# Study Problems: Antibody Mutations Against the DinI Family Protein

The target is the DinI family protein from Pasteurellaceae.

Target sequence: MMQQSIDLALLKPQSIKEPQFLKAIAIVEEKLKQEYPNAIVRVRQSPSMSGLSVFGFGKNGRKEIEFFLENLFNDSYLFDEY

Starting antibody, heavy chain variable domain (HC) and light chain variable domain (LC), each numbered sequentially from its own first residue: VH: QVQLQQSDAELVKPGASVKISCKASGYDITESRIHWVKQKPEQGLEWIGYINPENGFTKYNEKFKGKATLTADKSSSTAYMQLNSLTSEDSAVYFCKMTDPGYWGQGTTLTVSS VL: DIVMTQSQKFMSTSLGNRVSVTCKASQNVDFLLAWFQQKPGQSPKTLIYSAEDRNSGVPDRFTGSGSGTDFTLTINNVQSEDLAEYFCQQQDRAPFTFGGGTKLEIK

Folding the sequences together gives this model.
């Protein structure tokens, strides 16, 4: 069985300060690890563009992870400006 | 100076509807979600929902689905909450707030009286 | 829904004392917890966000601590203007629920 992995690169919005953004992406990584405990999860800042790489979850796995992330962002204060 | 200015107090009869406004000044309303909060005397605060003024996306507390409708007008930097089918249980002070800490509206008192 | 419990509804203290207001979440909310102050007849003001970060203009005698499920707002050197009700709110996942509040009285 292939090892499951999630690699999420996030571009920092101009409206959020970098220390706050780094705290937010650490929470995203923690929440992904909680939801997908058998996956290797990495969430990192990207200097150029956002991107999601998903491996080992099967045909619909990417869409399910995208839906989880969309709900996470809509249901929390993670990337709100301070 | 960022300021959220809410519309004046309302006295209405049961069954009516009301639309409370929340106008932002000194800030681009599209850079923050606008939340609405209910406060009754002797009771705590309840989160009603938010609107993202940039794209119109809304999220509601299930308790308030069907009761409250959130809208926003980017051009006037104003968010709105409409409350329908009013009863005495809707009598409260209603606040708008930005997700950015430190900015709450002054509150709008709604009294529903027969 | 995540239930936020402030077990102390009322607290009374004297000027200059240290008081602690507690807030307990029914589920892990990480550090996505805010504290608000509401003085009589006024709208709430944000004191603390992200569990321990003071909002602009908030005196450093207000400190927040905790993570996960157990959170504390500590007020050092209590002043007469601290007469207010204090609420916590979890901001981790909607619905963003508030604690029931703690009213602080100054003798």
């Amino acid at each position: 069985m292939m090892q499951q992995s999630i690699d999420l690169a996030l571009l920092k919005p101009q409206s959020i300060k970098e220390p706050q953004f780094l705290k937010a992406i650490a929470i995203v990584e923690e929440k992904l690890k909680q939801e997908y405990p058998n996956a290797i999860v990495r969430v990192r800042q990207s200097p150029s563009m956002s991107g999601l790489s998903v491996f080992g979850f099967g045909k619909n796995g990417r869409k399910e992870i995208e839906f989880f992330l969309e709900n996470l962002f809509n249901d929390s204060y993670l990337f709100d400006e301070y | 100076q960022v300021q959220l200015q809410q519309s004046d107090a309302e006295l209405v009869k049961p069954g009516a509807s009301v639309k409370i406004s929340c106008k932002a000044s000194g800030y681009d309303i599209t850079e923050s979600r606008i939340h609405w909060v209910k406060q009754k005397p002797e009771q705590g605060l309840e989160w009603i929902g938010y609107i993202n003024p940039e794209n119109g996306f809304t999220k509601y507390n299930e308790k308030f689905k069907g009761k409250a409708t959130l809208t926003a007008d980017k051009s006037s930097s104003t968010a709105y909450m409409q409350l329908n089918s009013l009863t005495s249980e809707d009598s409260a002070v209603y606040f708008c707030k930005m997700t950015d800490p430190g900015y709450w509206g002054q509150g709008t008192t709604l009294t529903v009286s027969s | 829904d995540i239930v936020m419990t402030q077990s102390q509804k009322f607290m009374s203290t004297s000027l200059g004392n240290r008081v602690s207001v507690t807030c307990k979440a029914s589920q892990n909310v990480d550090f996505l917890l805010a504290w608000f102050q509401q003085k009589p007849g006024q709208s709430p003001k944000t004191l603390i966000y992200s569990a321990e970060d003071r909002n602009s203009g908030v005196p450093d005698r207000f400190t927040g601590s905790g993570s996960g499920t157990d959170f504390t707002l500590t007020i050092n050197n209590v002043q007469s203007e601290d007469l207010a009700e204090y609420f916590c709110q979890q901001q981790d996942r909607a619905p963003f629920t508030f604690g029931g509040g703690t009213k602080l009285e100054i003798k």

All structures and binding changes here come from a structure prediction model's judgment of the interface; nothing was measured in the lab.

## HC p.Phe57Lys/HC p.Thr99Arg/LC p.Asp92Tyr

Problem: True or false: relative to the incumbent, here the starting antibody, HC p.Phe57Lys/HC p.Thr99Arg/LC p.Asp92Tyr would favor binding to the target.

Solution: False; the mutant is predicted to disfavor binding. In the incumbent, HC Phe57 (CDR-H2) rests against the target's Asn74, HC Thr99 (CDR-H3) against its Tyr77 and Asp80, and LC Asp92 (CDR-L3) forms a salt bridge with its Lys31. The mutant's modelled pose is too uncertain to show what replaces them. One likely cost is the lost negative charge opposite Lys31, but the three mutations cannot be separated.

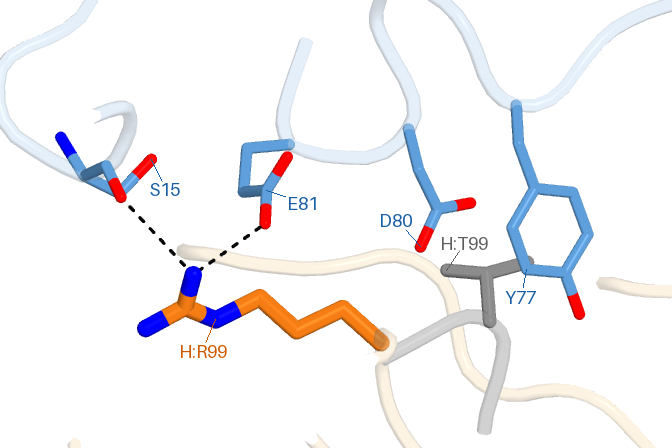
Close-up of HC p.Thr99Arg, with the old side chain gray, the new one orange and the target's Ser15, Tyr77, Asp80 and Glu81 blue. Only one of the repeated predictions is pictured each time, with dashes for its possible hydrogen bonds; the discussion ignores those that don't recur across predictions.

## HC p.Phe57Gln/HC p.Pro101Lys

Problem: How would you describe the impact of HC p.Phe57Gln/HC p.Pro101Lys on binding?

Solution: Negative, most likely, by the model's prediction. The starting antibody is still the incumbent. Its HC Phe57 contacts the target's Asn74, and its HC Pro101 (CDR-H3) sits against the target's Tyr82. Again the mutant's pose cannot be trusted, so its new contacts are unknown. Gln57 gives up an aromatic ring, which may matter, though the pair does not show which mutation does the harm.

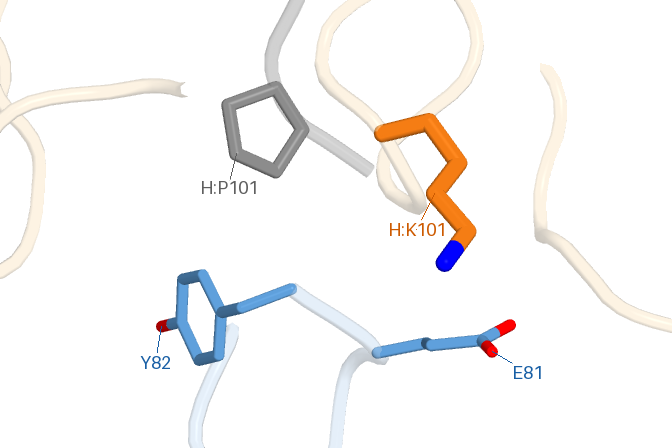
Close-up of HC p.Pro101Lys, laid onto the earlier design's pose, with the target's Glu81 and Tyr82.

## HC p.Asn52Arg/HC p.Asp100Ala/HC p.Pro101Lys

Problem: With respect to the target, would you kindly let me know whether the HC p.Asn52Arg/HC p.Asp100Ala/HC p.Pro101Lys variant is predicted to be an improvement on the incumbent?

Solution: Yes, a predicted improvement. Asn52 (CDR-H2) has no steady target contact, while Arg52 hydrogen-bonds to the target's Asn74. Asp100 (CDR-H3) places a negative charge near the target's Glu81; Ala100 still touches Glu81 without that charge. Lys101 keeps Pro101's contact with Tyr82. HC Tyr50 loses its packing against Asn74. Relief of charge repulsion probably helps, but the credit belongs to the trio. All three mutations carry forward in the new incumbent.

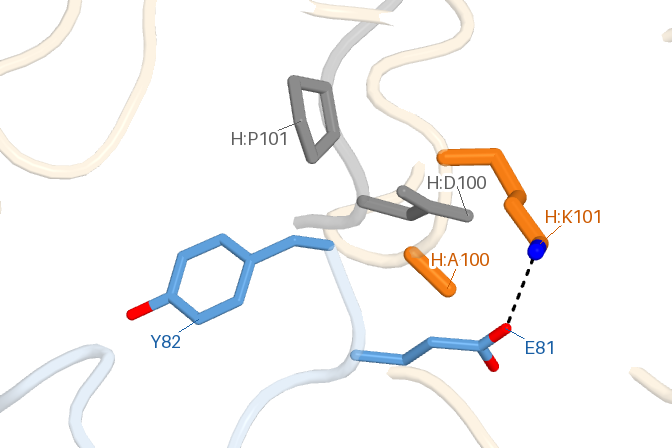
Close-up of HC p.Asp100Ala and HC p.Pro101Lys with the target's Glu81 and Tyr82.

## LC p.Asp53Asn/LC p.Phe96Arg

Problem: Is the LC p.Asp53Asn/LC p.Phe96Arg variant worth pursuing for binding?

Solution: No, it is predicted to bind much worse. In the incumbent, LC Asp53 (CDR-L2) makes a salt bridge with the target's Lys23, and LC Phe96 (CDR-L3) lies across its Asp75, Ser76 and Tyr77. No reliable pose emerges for the mutant. A plausible reason is that a charged Arg96 replaces a hydrophobic side chain beside Tyr77, though Asp53Asn changes at the same time.

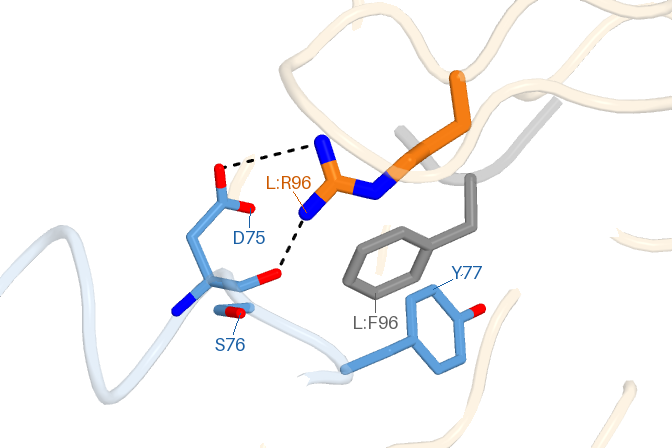
Close-up of LC p.Phe96Arg with the target's Asp75, Ser76 and Tyr77.

## LC p.Glu52Asp/LC p.Phe96Ile

Problem: Is the LC p.Glu52Asp/LC p.Phe96Ile variant a stronger binder than the incumbent?

Solution: No, the two are predicted to be roughly equivalent, and the incumbent stays. LC Glu52 (CDR-L2) only grazes the target's Lys23, and Asp52 has no steady contact. Ile96 keeps Phe96's contact with Tyr77 but loses those with Asp75 and Ser76. The neighboring LC Asp53 also loses its salt bridge with Lys23. Ile96 is still hydrophobic, which may be why so little changes overall.

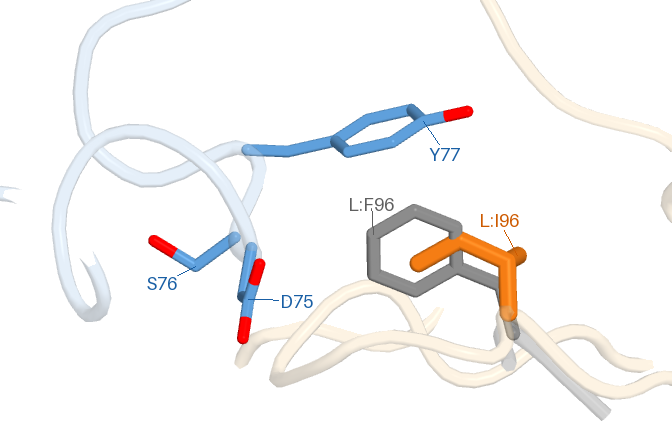
Close-up of LC p.Phe96Ile with the target's Asp75, Ser76 and Tyr77.

## HC p.Lys101Arg/LC p.Asn55Asp

Problem: Would HC p.Lys101Arg/LC p.Asn55Asp be a step backward for this binder?

Solution: No, more like standing still, according to the prediction; the incumbent is kept. Lys101 rests against the target's Tyr82. Arg101 turns to Glu81 instead, with a salt bridge, packing and a backbone-to-backbone hydrogen bond. LC position 55 (CDR-L2) has no steady target contact before or after, and LC Asp53 loses its salt bridge with Lys23. Arg and Lys share a positive charge, which may explain the similar result.

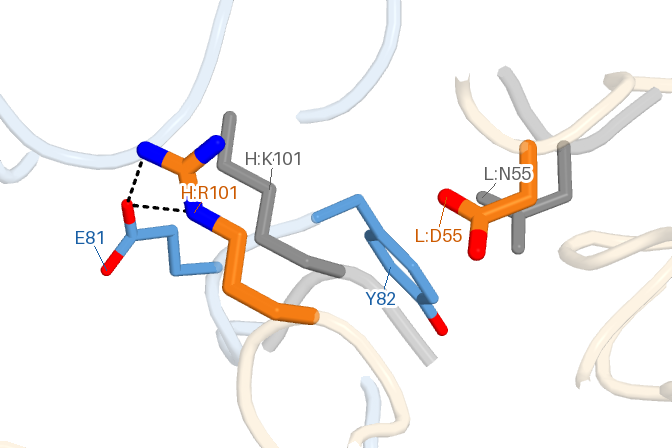
Close-up of HC p.Lys101Arg and LC p.Asn55Asp with the target's Glu81 and Tyr82.

## HC p.Arg33Trp/LC p.Tyr49Phe

Problem: True or false: relative to the incumbent, HC p.Arg33Trp/LC p.Tyr49Phe would favor binding to the target.

Solution: False; it is predicted to disfavor binding strongly. HC Arg33 (CDR-H1) is a hub: its side chain hydrogen-bonds to the backbone of the target's Asn74 and Ser76 and forms a salt bridge with Asp80. LC Tyr49 (framework) sits against Tyr82. The mutant has no dependable pose. Trp33 cannot supply the positive charge that Asp80 had, a likely cause, although Tyr49Phe may contribute.

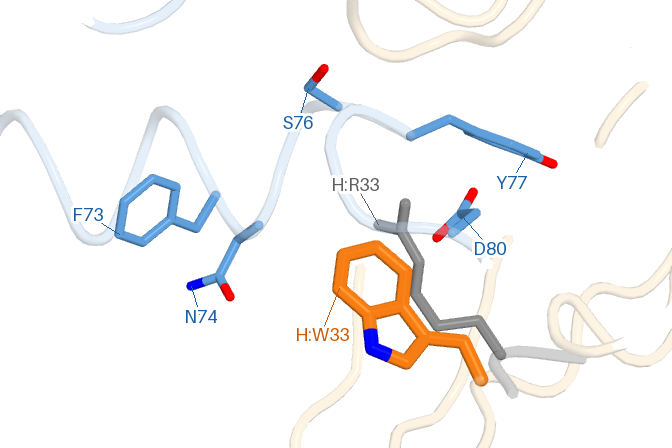
Close-up of HC p.Arg33Trp with the target's Phe73, Asn74, Ser76, Tyr77 and Asp80.

## HC p.Thr99Ser/LC p.Arg93Asn

Problem: How would you describe the impact of HC p.Thr99Ser/LC p.Arg93Asn on binding?

Solution: Positive, most likely, on the model's prediction. Ser99 keeps Thr99's contact with the target's Asp80 but drops the one with Tyr77. LC Arg93 (CDR-L3) shares a backbone-to-backbone hydrogen bond with Asp75, and Asn93 makes only slight contact there. Elsewhere, HC Lys101 gains a backbone-to-backbone hydrogen bond with Glu81. These contacts do not clearly explain the gain. Both mutations join the new incumbent.

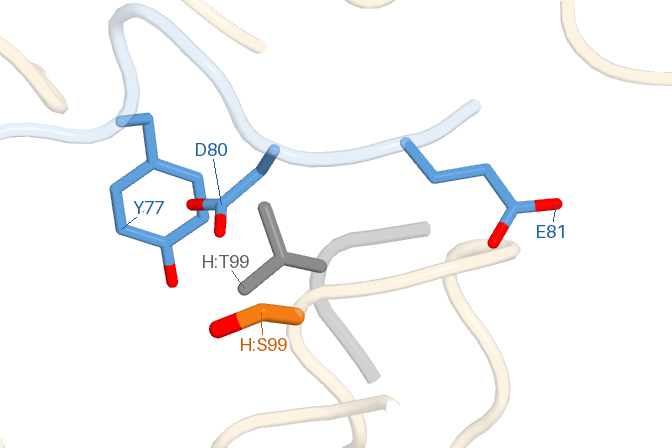
Close-up of HC p.Thr99Ser with the target's Tyr77, Asp80 and Glu81.

## HC p.Lys59Arg/LC p.Gln91Met

Problem: With respect to the target, would you kindly let me know whether the HC p.Lys59Arg/LC p.Gln91Met variant is predicted to be an improvement on the incumbent?

Solution: No, a large step backward in the prediction. Arg59 (CDR-H2) retains Lys59's salt bridge with the target's Asp75. Met91 (CDR-L3) keeps Gln91's backbone pairing with Tyr77 and lies against Tyr82, where LC Ala34 joins it, but Gln91's hydrogen bond to Tyr82 is gone. HC Tyr27 and HC Lys101 also lose side-chain contacts with Glu81. Met's nonpolar side chain cannot replace Gln's hydrogen bond, which probably accounts for part of the loss.

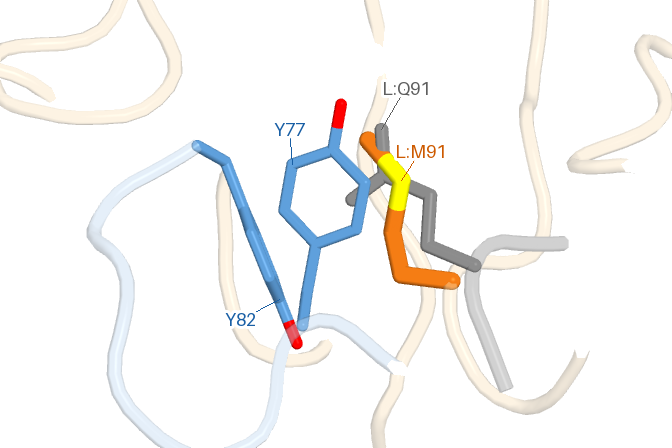
Close-up of LC p.Gln91Met with the target's Tyr77 and Tyr82.

## HC p.Tyr50Phe/LC p.Leu32Pro

Problem: Is the HC p.Tyr50Phe/LC p.Leu32Pro variant worth pursuing for binding?

Solution: No, it is predicted to bind worse. HC Tyr50 (CDR-H2) hydrogen-bonds through its side chain to the backbone of the target's Asn74; Phe50, lacking the hydroxyl, merely brushes that residue. LC Leu32 (CDR-L1) touches Tyr77 and Leu78, but Pro32 reaches only Leu78. LC Asp92 loses its salt bridge with Lys31. New contacts from HC Ser99 to Asp80 and from LC Phe31 to Ala24 and Leu78 do not make up for this. The missing hydroxyl is a likely contributor.

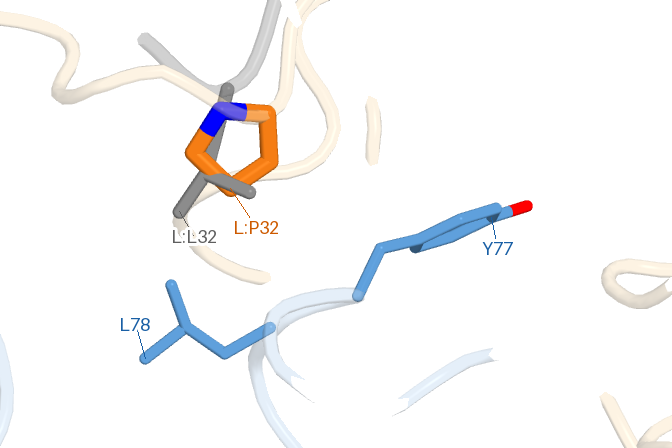
Close-up of LC p.Leu32Pro with the target's Tyr77 and Leu78.

## LC p.Leu32Tyr/LC p.Phe96Ser

Problem: Is the LC p.Leu32Tyr/LC p.Phe96Ser variant a stronger binder than the incumbent?

Solution: No, it is predicted to be much weaker. The incumbent's Leu32 contacts the target's Tyr77 and Leu78, and its Phe96 covers Asp75, Ser76 and Tyr77. The mutant's pose is too doubtful to read. Ser96 is small and polar where Phe96 offers a broad hydrophobic surface, a probable cost, but Leu32Tyr could share the blame.

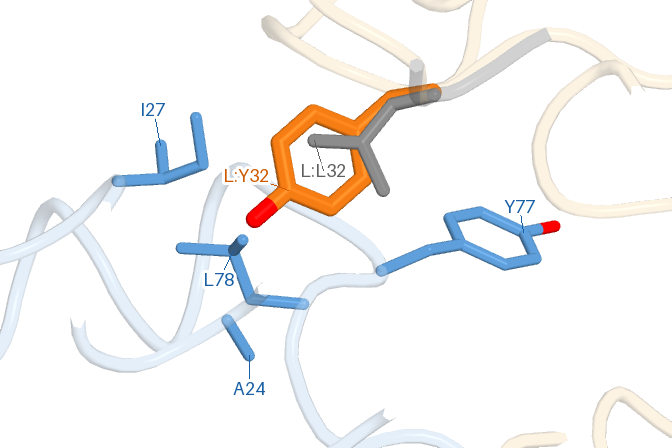
Close-up of LC p.Leu32Tyr, laid onto the earlier design's pose, with the target's Ala24, Ile27, Tyr77 and Leu78.

## HC p.Ser99His/LC p.Ala94Lys

Problem: Would HC p.Ser99His/LC p.Ala94Lys be a step backward for this binder?

Solution: Yes, binding is predicted to worsen. His99 leaves the target's Asp80 for Tyr77, while Lys94 (CDR-L3) keeps Ala94's contacts with Asp75. HC Ala100 gains contact with Tyr77, HC Lys101 with Tyr82, and LC Ser50 with Gln20. Against that, hydrogen bonds disappear from HC Tyr27 to Glu81, HC Arg33 to the Ser76 backbone, and HC Lys97 to Tyr77. The larger His99 may disturb its neighbors, but the pair leaves this open.

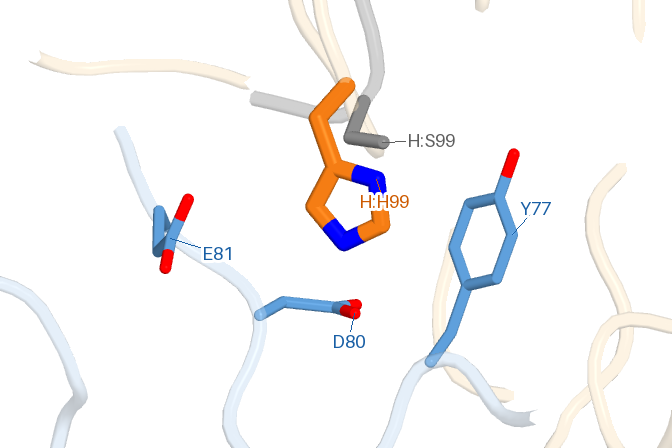
Close-up of HC p.Ser99His with the target's Tyr77, Asp80 and Glu81.

## HC p.Tyr27Arg/LC p.Phe96Ile

Problem: True or false: relative to the incumbent, HC p.Tyr27Arg/LC p.Phe96Ile would favor binding to the target.

Solution: False; it is predicted to disfavor binding. HC Tyr27 (CDR-H1) hydrogen-bonds to the target's Glu81, whereas Arg27 makes only faint contact with Glu81 and Tyr82. Ile96 again keeps just Tyr77. HC Arg33 loses its salt bridge with Asp80 and trades the Asn74 backbone for that of Phe73. HC Ser99 and HC Ala100 form new hydrogen bonds, to the Glu81 backbone and to Asp80. The lost charge pairing with Asp80 probably outweighs them.

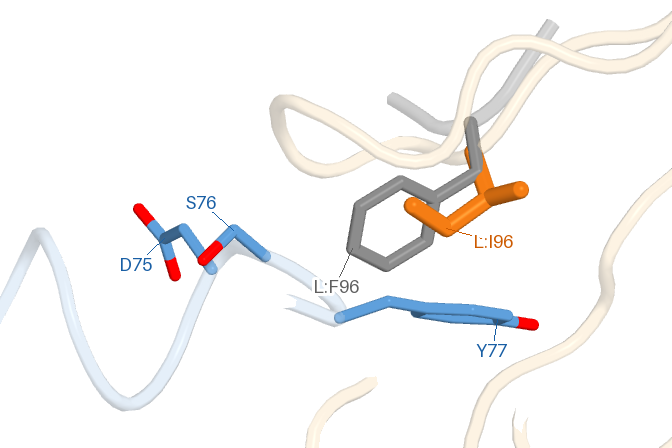
Close-up of LC p.Phe96Ile with the target's Asp75, Ser76 and Tyr77.

## LC p.Asp30Tyr/LC p.Phe31Tyr

Problem: How would you describe the impact of LC p.Asp30Tyr/LC p.Phe31Tyr on binding?

Solution: Strongly positive, most likely, as predicted. LC Asp30 (CDR-L1) touches the target's Ile27 and forms a salt bridge with Lys31. Tyr30 gives up that salt bridge but lies against Ile27, Glu30 and Lys31 and hydrogen-bonds to Gln34. Tyr31 keeps Phe31's contacts with Lys23 and Ile27 and adds a side-chain hydrogen bond to the Ala24 backbone. HC Ser99 also gains contacts with Tyr77 and Asp80. Tyrosine's combination of aromatic ring and hydroxyl plausibly suits this helical surface. Both mutations enter the new incumbent.

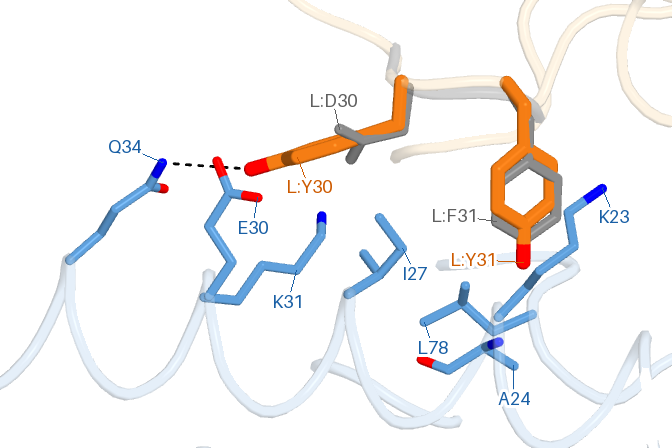
Close-up of LC p.Phe31Tyr and LC p.Asp30Tyr with the target's Lys23, Ala24, Ile27, Glu30, Lys31, Gln34 and Leu78.

## LC p.Tyr31Arg/LC p.Phe96Trp

Problem: With respect to the target, would you kindly let me know whether the LC p.Tyr31Arg/LC p.Phe96Trp variant is predicted to be an improvement on the incumbent?

Solution: No, a large predicted step backward. Arg31 has only marginal contact with the target's Lys23 and Ile27 and loses Tyr31's hydrogen bond to the Ala24 backbone. Trp96 keeps all of Phe96's contacts and adds a hydrogen bond to the Asp75 backbone. HC Ser99 loses its contact with Tyr77 and its hydrogen bond to Asp80. Arg31 brings positive charge toward Lys23, a likely handicap.

## HC p.Ala100Val/LC p.Phe96Tyr

Problem: Is the HC p.Ala100Val/LC p.Phe96Tyr variant worth pursuing for binding?

Solution: No, it is predicted to bind much worse. Val100 has a weaker hold on the target's Glu81 than Ala100. Tyr96 hydrogen-bonds to the Asp75 backbone but loses contact with Ser76. Hydrogen bonds also vanish between HC Arg52 and Asn74, HC Ser99 and Asp80, and the backbones of HC Lys101 and Glu81. The bulkier Val100 may unsettle this loop, though Tyr96 could be involved too.

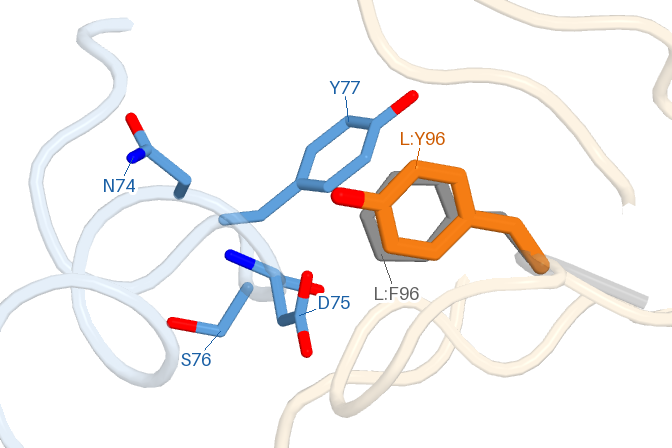
Close-up of LC p.Phe96Tyr with the target's Asn74, Asp75, Ser76 and Tyr77.

## LC p.Ala94Met/LC p.Phe96Trp

Problem: Is the LC p.Ala94Met/LC p.Phe96Trp variant a stronger binder than the incumbent?

Solution: No, it is predicted to be much weaker. Met94 keeps Ala94's contacts with the target's Asp75, and Trp96 keeps Phe96's while adding a hydrogen bond to the Asp75 backbone. The visible losses are in the heavy chain: Lys97's hydrogen bond to Tyr77 and Lys101's backbone pairing with Glu81. Both new side chains are larger, so crowding is possible, but the contacts do not fully explain so large a drop.

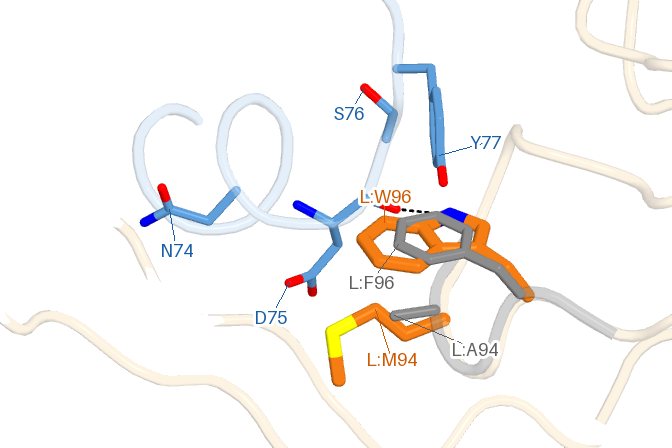
Close-up of LC p.Phe96Trp and LC p.Ala94Met with the target's Asn74, Asp75, Ser76 and Tyr77.

## HC p.Arg33Ser/LC p.Phe96Tyr

Problem: Would HC p.Arg33Ser/LC p.Phe96Tyr be a step backward for this binder?

Solution: Yes, binding is predicted to worsen greatly. Ser33 touches only the target's Ser76, so Arg33's hydrogen bonds to the Asn74 and Ser76 backbone and its salt bridge with Asp80 are gone. HC Arg52 now pairs with Asp80 but leaves Asn74, and HC Tyr27 loses Glu81. HC His35 and HC Tyr50 pick up Ser76, while Tyr96 hydrogen-bonds to Asp75 and keeps Tyr77. Ser33 is short and uncharged, which probably explains much of the loss.

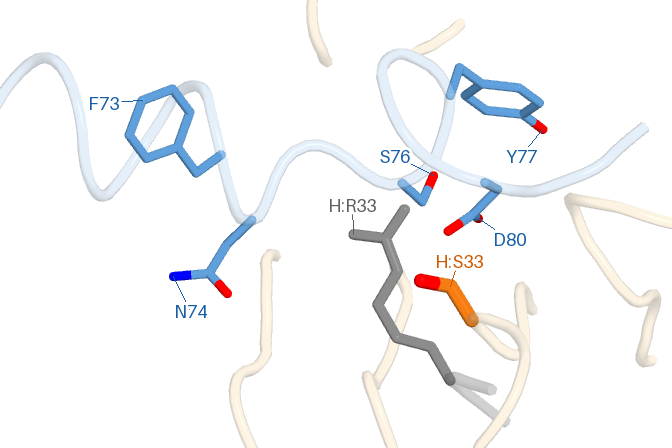
Close-up of HC p.Arg33Ser with the target's Phe73, Asn74, Ser76, Tyr77 and Asp80.

## The Final Design

The last incumbent is the overall best, and is predicted to bind far better than the starting antibody. It carries HC p.Asn52Arg/HC p.Thr99Ser/HC p.Asp100Ala/HC p.Pro101Lys and LC p.Asp30Tyr/LC p.Phe31Tyr/LC p.Arg93Asn.

Final sequence: VH: QVQLQQSDAELVKPGASVKISCKASGYDITESRIHWVKQKPEQGLEWIGYIRPENGFTKYNEKFKGKATLTADKSSSTAYMQLNSLTSEDSAVYFCKMSAKGYWGQGTTLTVSS VL: DIVMTQSQKFMSTSLGNRVSVTCKASQNVYYLLAWFQQKPGQSPKTLIYSAEDRNSGVPDRFTGSGSGTDFTLTINNVQSEDLAEYFCQQQDNAPFTFGGGTKLEIK

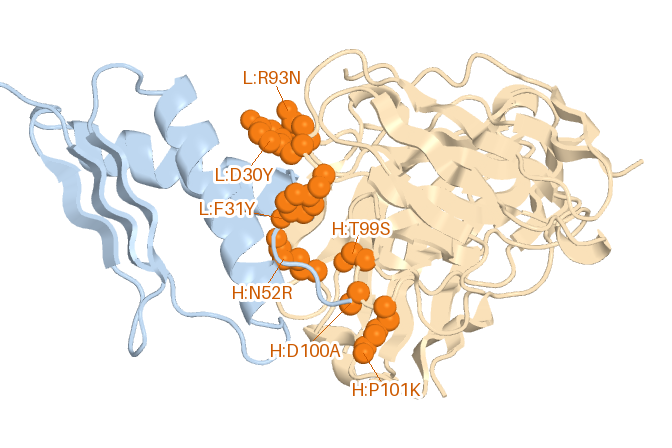
The whole final complex, with the target pale blue, the binder pale orange and the side chains that differ from the start shown as orange spheres.

## What This Target Wants From a Binder

The predictions favor positive charge facing the target's acidic stretch, Asp75, Asp80 and Glu81. HC Arg33 is the clearest case: both replacements, Trp and Ser, come with large losses, though each has a partner mutation. At HC 101, Lys belongs to a successful trio and Arg performs about equally. Charge alone is not enough, since Arg at HC 27 appears in a losing pair; Tyr27 looks the safer choice.

Near Glu81, HC 100 seems to want a small, uncharged residue: Ala is in the winning trio, Val in a losing pair. HC 99 also appears to prefer something small, with Ser favored and Arg and His both in losing mutants.

On the helix around Lys23, Ile27 and Lys31, tyrosines at LC 30 and 31 are favored as a pair, and Arg at LC 31 is best avoided. LC Asp92 offers Lys31 a negative partner worth keeping.

LC Phe96 should stay. Arg, Ser, Trp and Tyr appear only in losing mutants, and Ile breaks even once and loses once. Extra hydrogen bonds from Trp or Tyr do not rescue those mutants, though every one carries a second mutation. With the same caution, the predictions also favor keeping HC Phe57, HC Tyr50, LC Leu32, LC Gln91 and LC Ala94.